Side-chain swaps in a nanobody against a bacterial UPF0102 protein

The surface this nanobody covered on UPF0102 protein C7373_102202 ran along a helix near the N-terminus, with a strand on one side and a loop near the C-terminus on the other. It mixed hydrophobic patches with charged side chains. All structures here were predicted, and the binding changes came from a computational model's assessment of them, not from measurement.

Target sequence: MNGGAARLLGRWGEAVAAEDLRRKGWRLVAAGWQCRFGEIDLIAENSKYITFIEVKLRKNADFAPARAAVDRRKQERLRTSAELYLSQHPTDLQPRFDVAEVYAPDGIATRAPEIIYIEDAF

Starting nanobody: QWQLVESGGGLVQAGGSLRLSCTASGFTGSILYMGWYRQTAGNEREWVALISDGGDTLYADSVKGRFTISRDNAKNTVYLQMNSLKPEDTAVYYCTAIDYQTVPGSVPFYWGQGTPVTVSS

In silico complex, binder last:
């Protein structure tokens, strides 16, 4: 899979997660939000939280998958990016960092990808 | 307000060809990803092909080598050239879009109304 195809697959995974979040009552506030410190895959809110979500695309479920895949440098860049977002978009909602694991064994051809959320992952 | 309008569906004999098109309107810039899904009665939508605004493409294994997706960014139009059609390609074909830039706060799949394709044996 070339770099363009891999990027396309990753963006598809983010769209799948975003649609699932909306079905679960979350309001999608931003997607692919970029700043000088990095990119936030998804930002969503409900009545209590504004969550900054890292999306991971996986071929199969694993007992310890997504928390281990977000290293400390990535966590810190995401926290810094979220702080910038919140300085520009004030809110009374409590900030939270989540990981969404999208299980798509057939990639985009997967008909009903399973999504597992790790809430408050860091 | 954005809209996706498909055309080009119809009845064709096995081994024949059809060209689908889908025009998007109501966006303020180019759409990041456009593509095609298809659906038979009683089943979930099945992915067929996807293309980025930069021209990167991805195809389902069942259509590789027979179908070609392309787009004209100036017209916000995506095309699906379907060659060597088989009866199992019979479905309603839906245009889809994924757009981060023109729907702030959302990255949902957007869907057209569908264009039926019937491939007779």
């Amino acid at each position: 899979m070339n770099g363009g195809a891999a990027r396309l697959l990753g963006r598809w995974g983010e769209a799948v997660a975003a649609e699932d979040l909306r079905r679960k009552g979350w309001r999608l506030v931003a997607a692919g939000w970029q700043c000088r410190f990095g990119e936030i895959d998804l930002i969503a809110e409900n009545s209590k939280y504004i969550t900054f979500i890292e999306v991971k695309l996986r071929k199969n479920a694993d007992f310890a998958p997504a928390r281990a895949a977000v290293d400390r440098r990535k966590q810190e860049r995401l926290r810094t990016s979220a702080e910038l977002y919140l300085s520009q978009h004030p809110t009374d909602l409590q900030p939270r960092f989540d990981v969404a694991e999208v299980y798509a064994p057939d990639g985009i051809a997967t008909r009903a990808p399973e999504i597992i959320y790790i809430e408050d992952a860091f | 307000q954005w809209q996706l309008v498909e055309s080009g569906g119809g009845l064709v004999q096995a081994g024949g060809s059809l060209r689908l098109s889908c025009t998007a309107s109501g966006f303020t810039g180019s759409i990041l990803y456009m593509g095609w899904y298809r659906q038979t009665a009683g089943n979930e939508r099945e992915w067929v092909a996807l293309i980025s605004d930069g021209g990167d493409t991805l195809y389902a294994d069942s259509v590789k080598g027979r179908f070609t997706i392309s787009r004209d960014n100036a017209k916000n139009t995506v095309y699906l050239q379907m060659n060597s059609l088989k009866p199992e390609d019979t479905a309603v074909y839906y245009c889809t879009a994924i757009d981060y830039q023109t729907v702030p706060g959302s990255v949902p799949f957007y869907w057209g109304q569908g264009t039926p394709v019937t491939v007779s044996s």

Numbering is sequential along each chain and follows no antibody scheme. Every swap was made in the nanobody, on the running best, which at first was the starting design.

Y100R+G105D, both in CDR3, weakened predicted binding. The binder's Y100 had rested against target R11 and A31 and hydrogen-bonded to E14 and the R11 backbone, while G105 grazed the strand. The variant had no reliable pose, but replacing a well-connected ring with a positive charge beside R11 was a plausible cost.

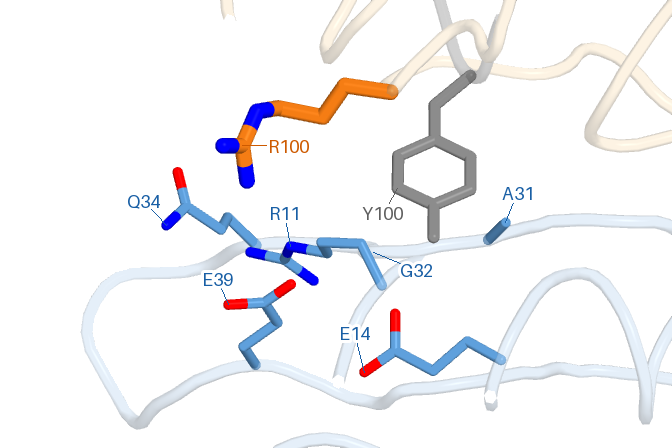
Y100R near target R11, E14 and A31, with the old side chain gray, the new one orange and target residues blue. The close-ups each come from a single predicted structure, whose polar contacts are dashed; only those that persist from model to model count as bonds in the text.

I51L+V107M was far inferior by the score. Neither I51 in CDR2 nor V107 in CDR3 had touched the target consistently, and the variant could not be placed with confidence, so contacts did not explain the drop.

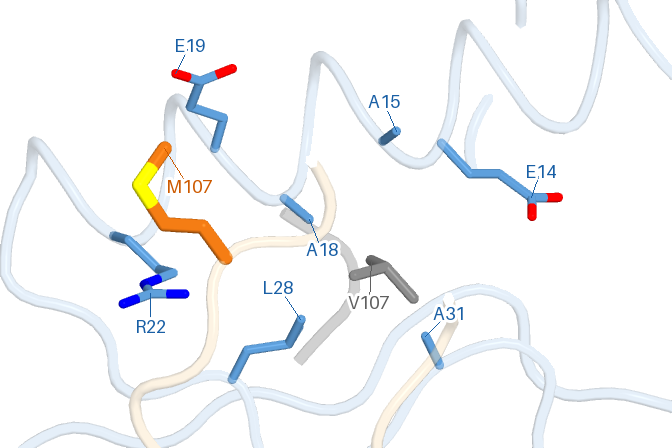
V107M, laid onto the earlier design's pose, near target E14, A15 and R22.

With D56N+P104R, predicted binding was much weaker. D56 in CDR2 had sat against target G4 and formed a salt bridge with R7, while P104 in CDR3 brushed target V29. Neutral asparagine cannot keep a salt bridge, although two swaps and an uncertain pose left the cause open.

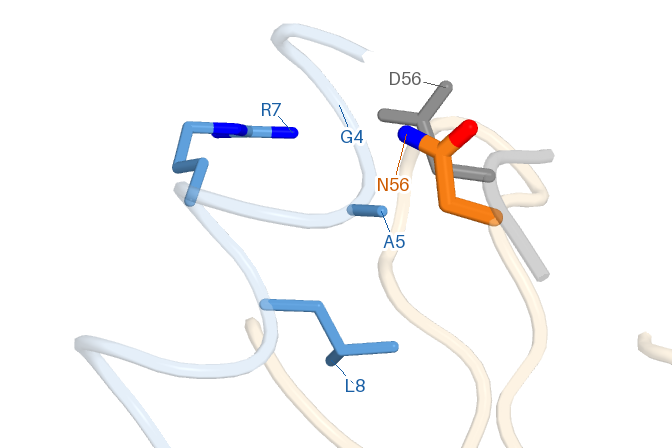
D56N near target G4, R7 and L8.

Y33W+P108Q was expected to reduce affinity sharply. Y33 in CDR1 had lain against target L8 and R11, whereas P108 in CDR3 had no regular partner. No dependable pose emerged, and tryptophan may have been too bulky beside the helix.

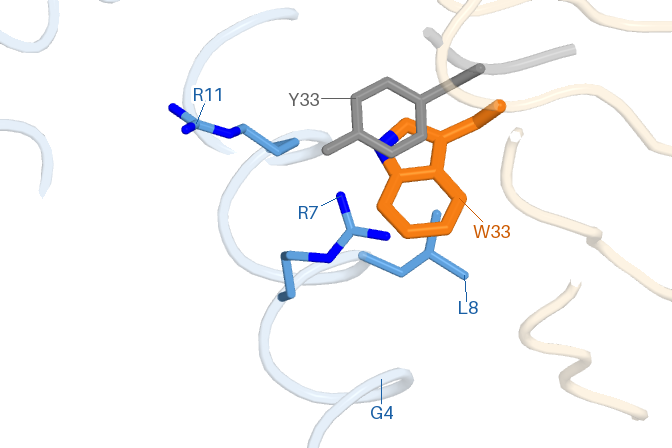
Y33W beside target L8 and R11.

S106G+P108Q strengthened predicted binding and became the running best. The swapped CDR3 residues made only light contact: position 106 shifted from target L28 to A31, and Q108 just reached target R22. Between them, however, the binder's V107 now settled against target A15 and made a backbone hydrogen bond to R22, while the binder's L50 lost target L8. Adding glycine and removing proline may have freed the loop to fit the helix.

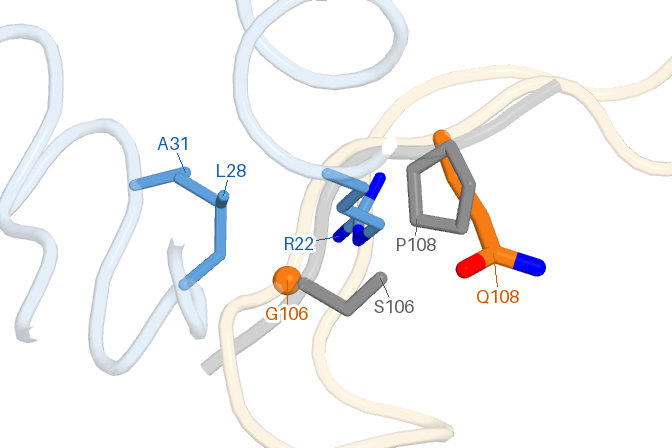
S106G+P108Q with target R22, L28 and A31.

Y33F+L50M was superior by the score and was carried forward. F33 kept the tyrosine's contacts with target L8 and R11, suggesting that the hydroxyl was dispensable. In CDR2, L50 had leaned on target I108, whereas M50 met L8. Flexible methionine may have suited this hydrophobic patch, but neither swap was tested alone.

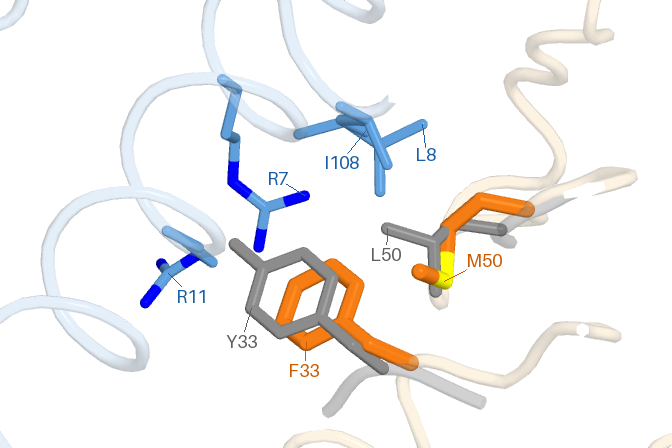
Y33F+L50M with target L8, R11 and I108.

Predicted binding was weaker for Y100V+V107P. Valine at 100 lost the tyrosine's hydrogen bond to target E14 and its contacts with R11, A31 and G32. Proline at 107 kept target A15 and A31 and added E14, so the missing tyrosine seemed the likelier cause.

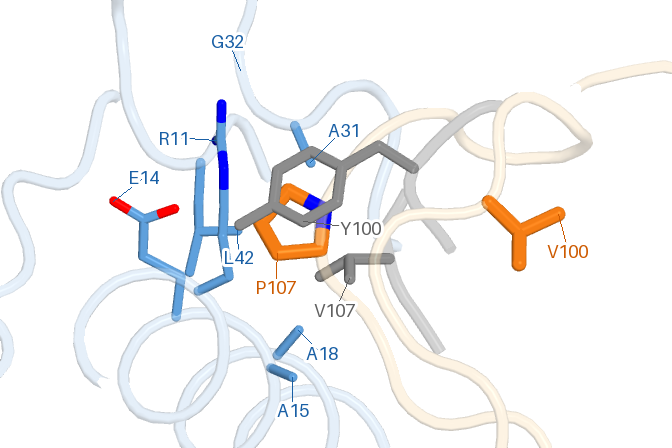
Y100V+V107P among target R11, E14, A15 and A31.

F33W+S52M was expected to reduce affinity greatly. W33 still met target L8 and R11, M52 in CDR2 pressed on target R7 and L8 where serine had only skimmed them, and framework E46 gained target R111. These added contacts did not explain the loss. Crowding was possible, since both variants with W33 fared badly, though each carried a second swap.

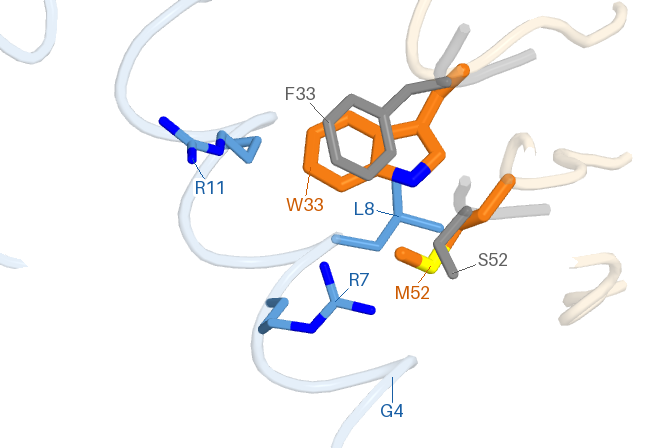
F33W+S52M beside target R7, L8 and R11.

The single CDR3 swap F109L was inferior by the score. Phenylalanine had spread across target W12, A15, V16 and E19, while leucine made only a backbone hydrogen bond to E19. Gains elsewhere, including a hydrogen bond from framework Y37 to target W12, apparently could not replace the ring's broad hydrophobic contact.

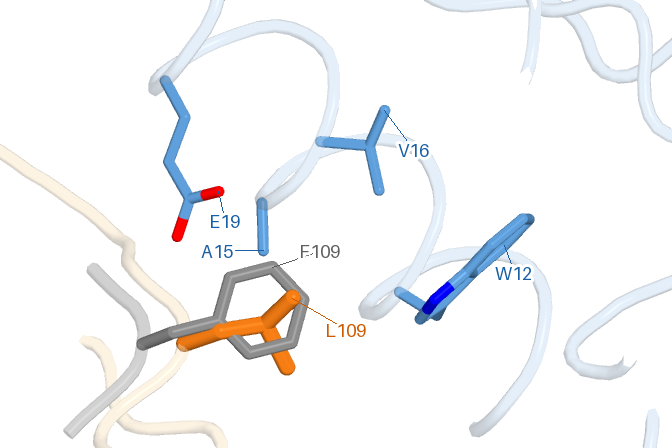
F109L with target W12, A15, V16 and E19.

S52F+G105Y made predicted binding far weaker. The binder's S52 had lightly touched target R7 and L8, and G105 had formed backbone-to-backbone hydrogen bonds with target V29 and A30. The new pose was uncertain, but large rings at these two small positions may have prevented a close approach.

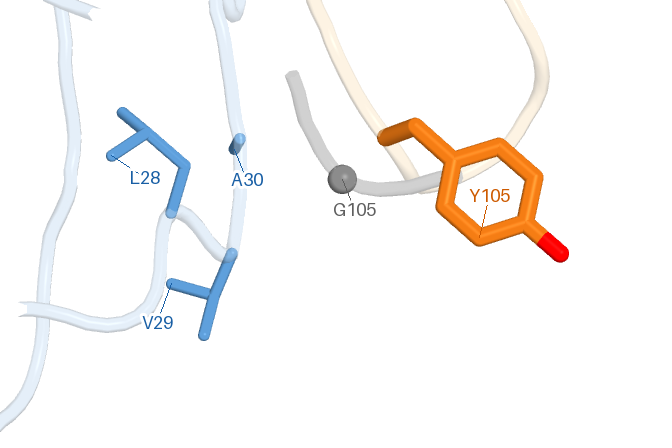
G105Y, laid onto the earlier design's pose, near target L28, V29 and A30.

F109I weakened predicted binding. Isoleucine held on to target A15 and E19 but lost W12 and V16. As with leucine, hydrophobicity alone seemed insufficient without the reach of a flat ring.

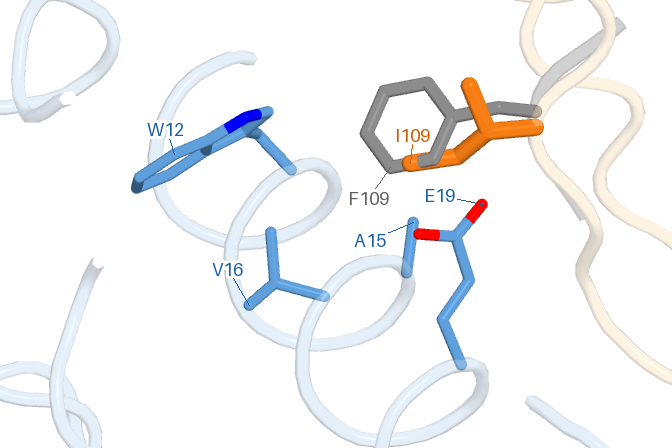
F109I beside target W12, A15, V16 and E19.

F33I+L58K was expected to enhance affinity, making it the running best. I33 covered target L8 and R11 as phenylalanine had, and the binder's M50 gained target I108. In CDR2, K58 only grazed target L8 and I108, where leucine had nestled against A5 and L8. The contacts hinted that a more compact residue at 33 helped despite a looser fit at 58.

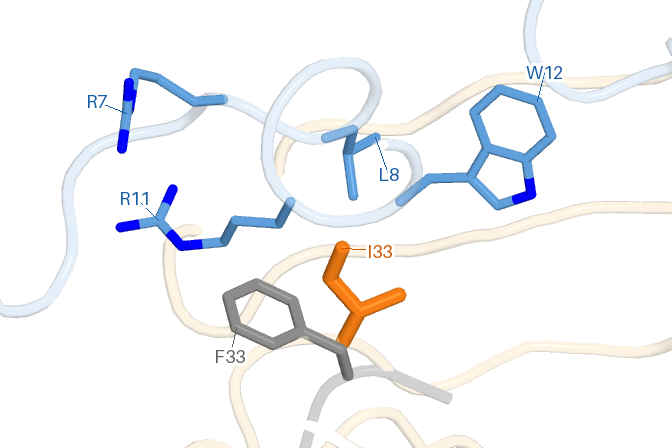
F33I with target L8, R11 and W12.

For Q101D+F109Y, predicted binding was much weaker. Q101 in CDR3 had hardly reached target A31, while F109 had covered the patch around target W12 and V16. A hydroxyl there, or the new charge at 101, could have been unfavorable, but there was no trustworthy pose to tell them apart.

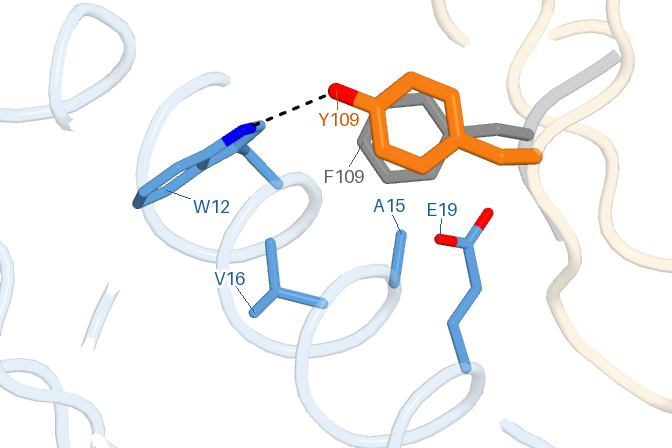
F109Y near target W12, A15, V16 and E19.

Q101W+F109H came out far inferior by the score. W101 lay against target L28 and A30, beyond glutamine's slight touch on A31, and the binder's D56 formed a salt bridge with target R7. The more polar H109, however, kept none of phenylalanine's helix contacts, which probably outweighed those gains.

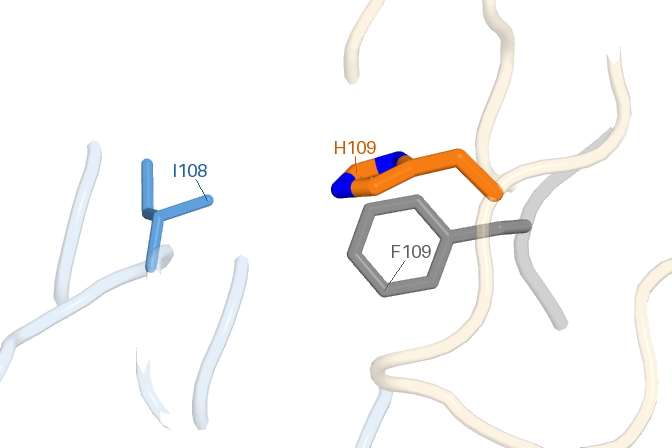
F109H, with the old binder laid onto the new pose and target I108 drawn.

A large reduction in affinity was expected for Q101M+G105I. Position 101 traded a faint contact with target A31 for one with R22. I105 sat against target V29 and A30, where glycine had brushed L28 and V29. The contacts gave no clear explanation, although the loop may have needed glycine's backbone freedom.

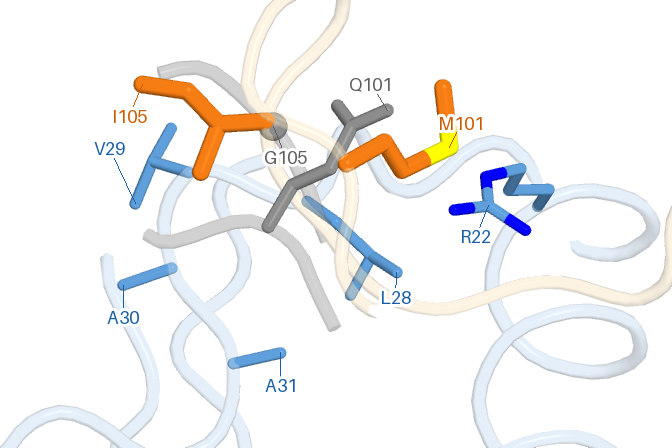
Q101M+G105I with target R22, V29, A30 and A31.

D56F+I98D greatly weakened predicted binding. D56 had been only glancing off target L8, while I98 in CDR3 had rested on target A15. The variant could not be placed reliably. Burying a charge against alanine was a plausible penalty, as was removing an acid near target R7.

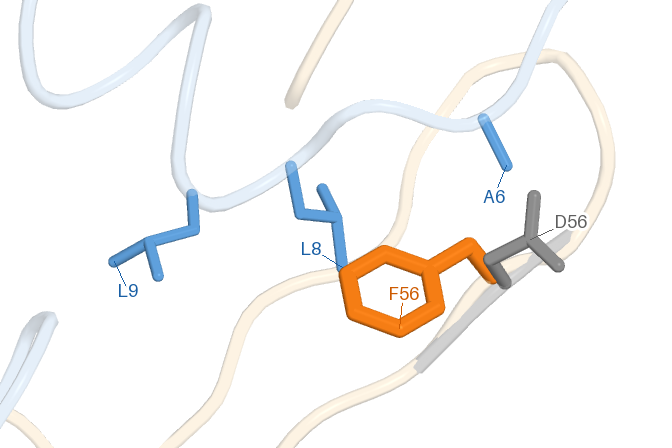
D56F, laid onto the earlier design's pose, near target A6, L8 and L9.

V107I left predicted binding about the same and was not kept. Isoleucine preserved valine's contacts with target A15 and A31 and its backbone hydrogen bond to R22. It also reached E14, but the extra carbon seemed to offer little beside that charged residue.

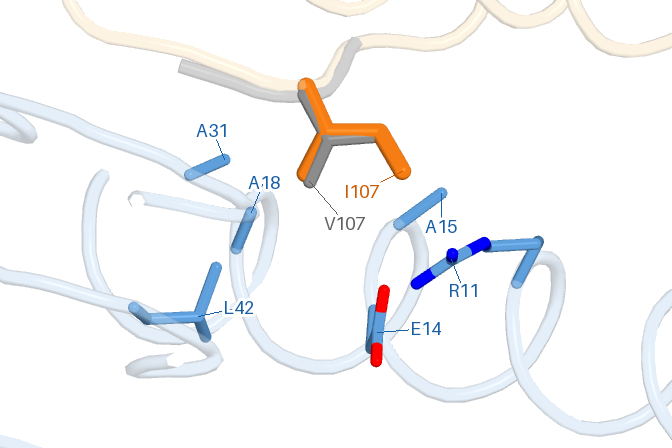
V107I near target E14, A15 and A31.

K58L was superior by the score and became the running best. The restored leucine settled against target A5, replacing lysine's marginal contacts with L8 and I108, and the binder's G105 gained a backbone hydrogen bond with target V29. A nonpolar side chain appeared to suit this end of the helix. The design now differed from the Y33F+L50M variant only by F33I, supporting isoleucine's own contribution.

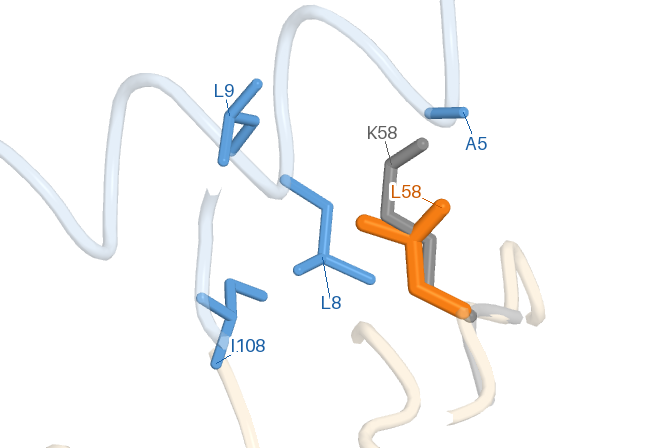
K58L with target A5, L8 and I108.

That variant was the overall best. It carried Y33I+L50M+S106G+P108Q relative to the start, with far stronger predicted binding and a confidently modelled interface.

Final nanobody: QWQLVESGGGLVQAGGSLRLSCTASGFTGSILIMGWYRQTAGNEREWVAMISDGGDTLYADSVKGRFTISRDNAKNTVYLQMNSLKPEDTAVYYCTAIDYQTVPGGVQFYWGQGTPVTVSS

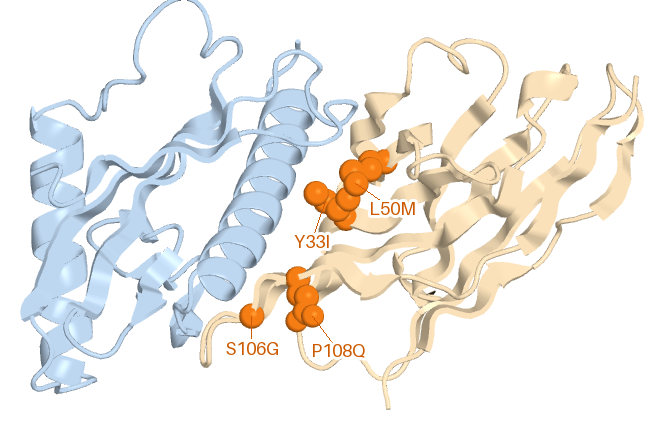
The whole final complex, with the target pale blue, the binder pale orange and side chains that differ from the start as orange spheres.

The predictions favored a binder that covered the target's helix with well-fitted hydrophobic side chains. At one end, compact I33 met target L8 and R11, flexible M50 spanned target L8, W12 and I108, and L58 covered target A5, with framework W47 against the target's I108 and A109. Further along, I98 and V107 lay on target A15, and F109 bridged target W12, A15 and V16. Every variant that replaced this phenylalanine was inferior.

The favored polar contacts came from a tyrosine at 100 reaching target E14, and from the CDR3 backbone at T102, G105 and V107 bonding to target A31, V29 and R22, respectively. The predictions supported keeping glycine at 105 and the G106 and Q108 pair. On the less certain evidence of paired swaps, they argued against tryptophan at 33, bulk at 52, charge at 98, and giving up D56 or Y100.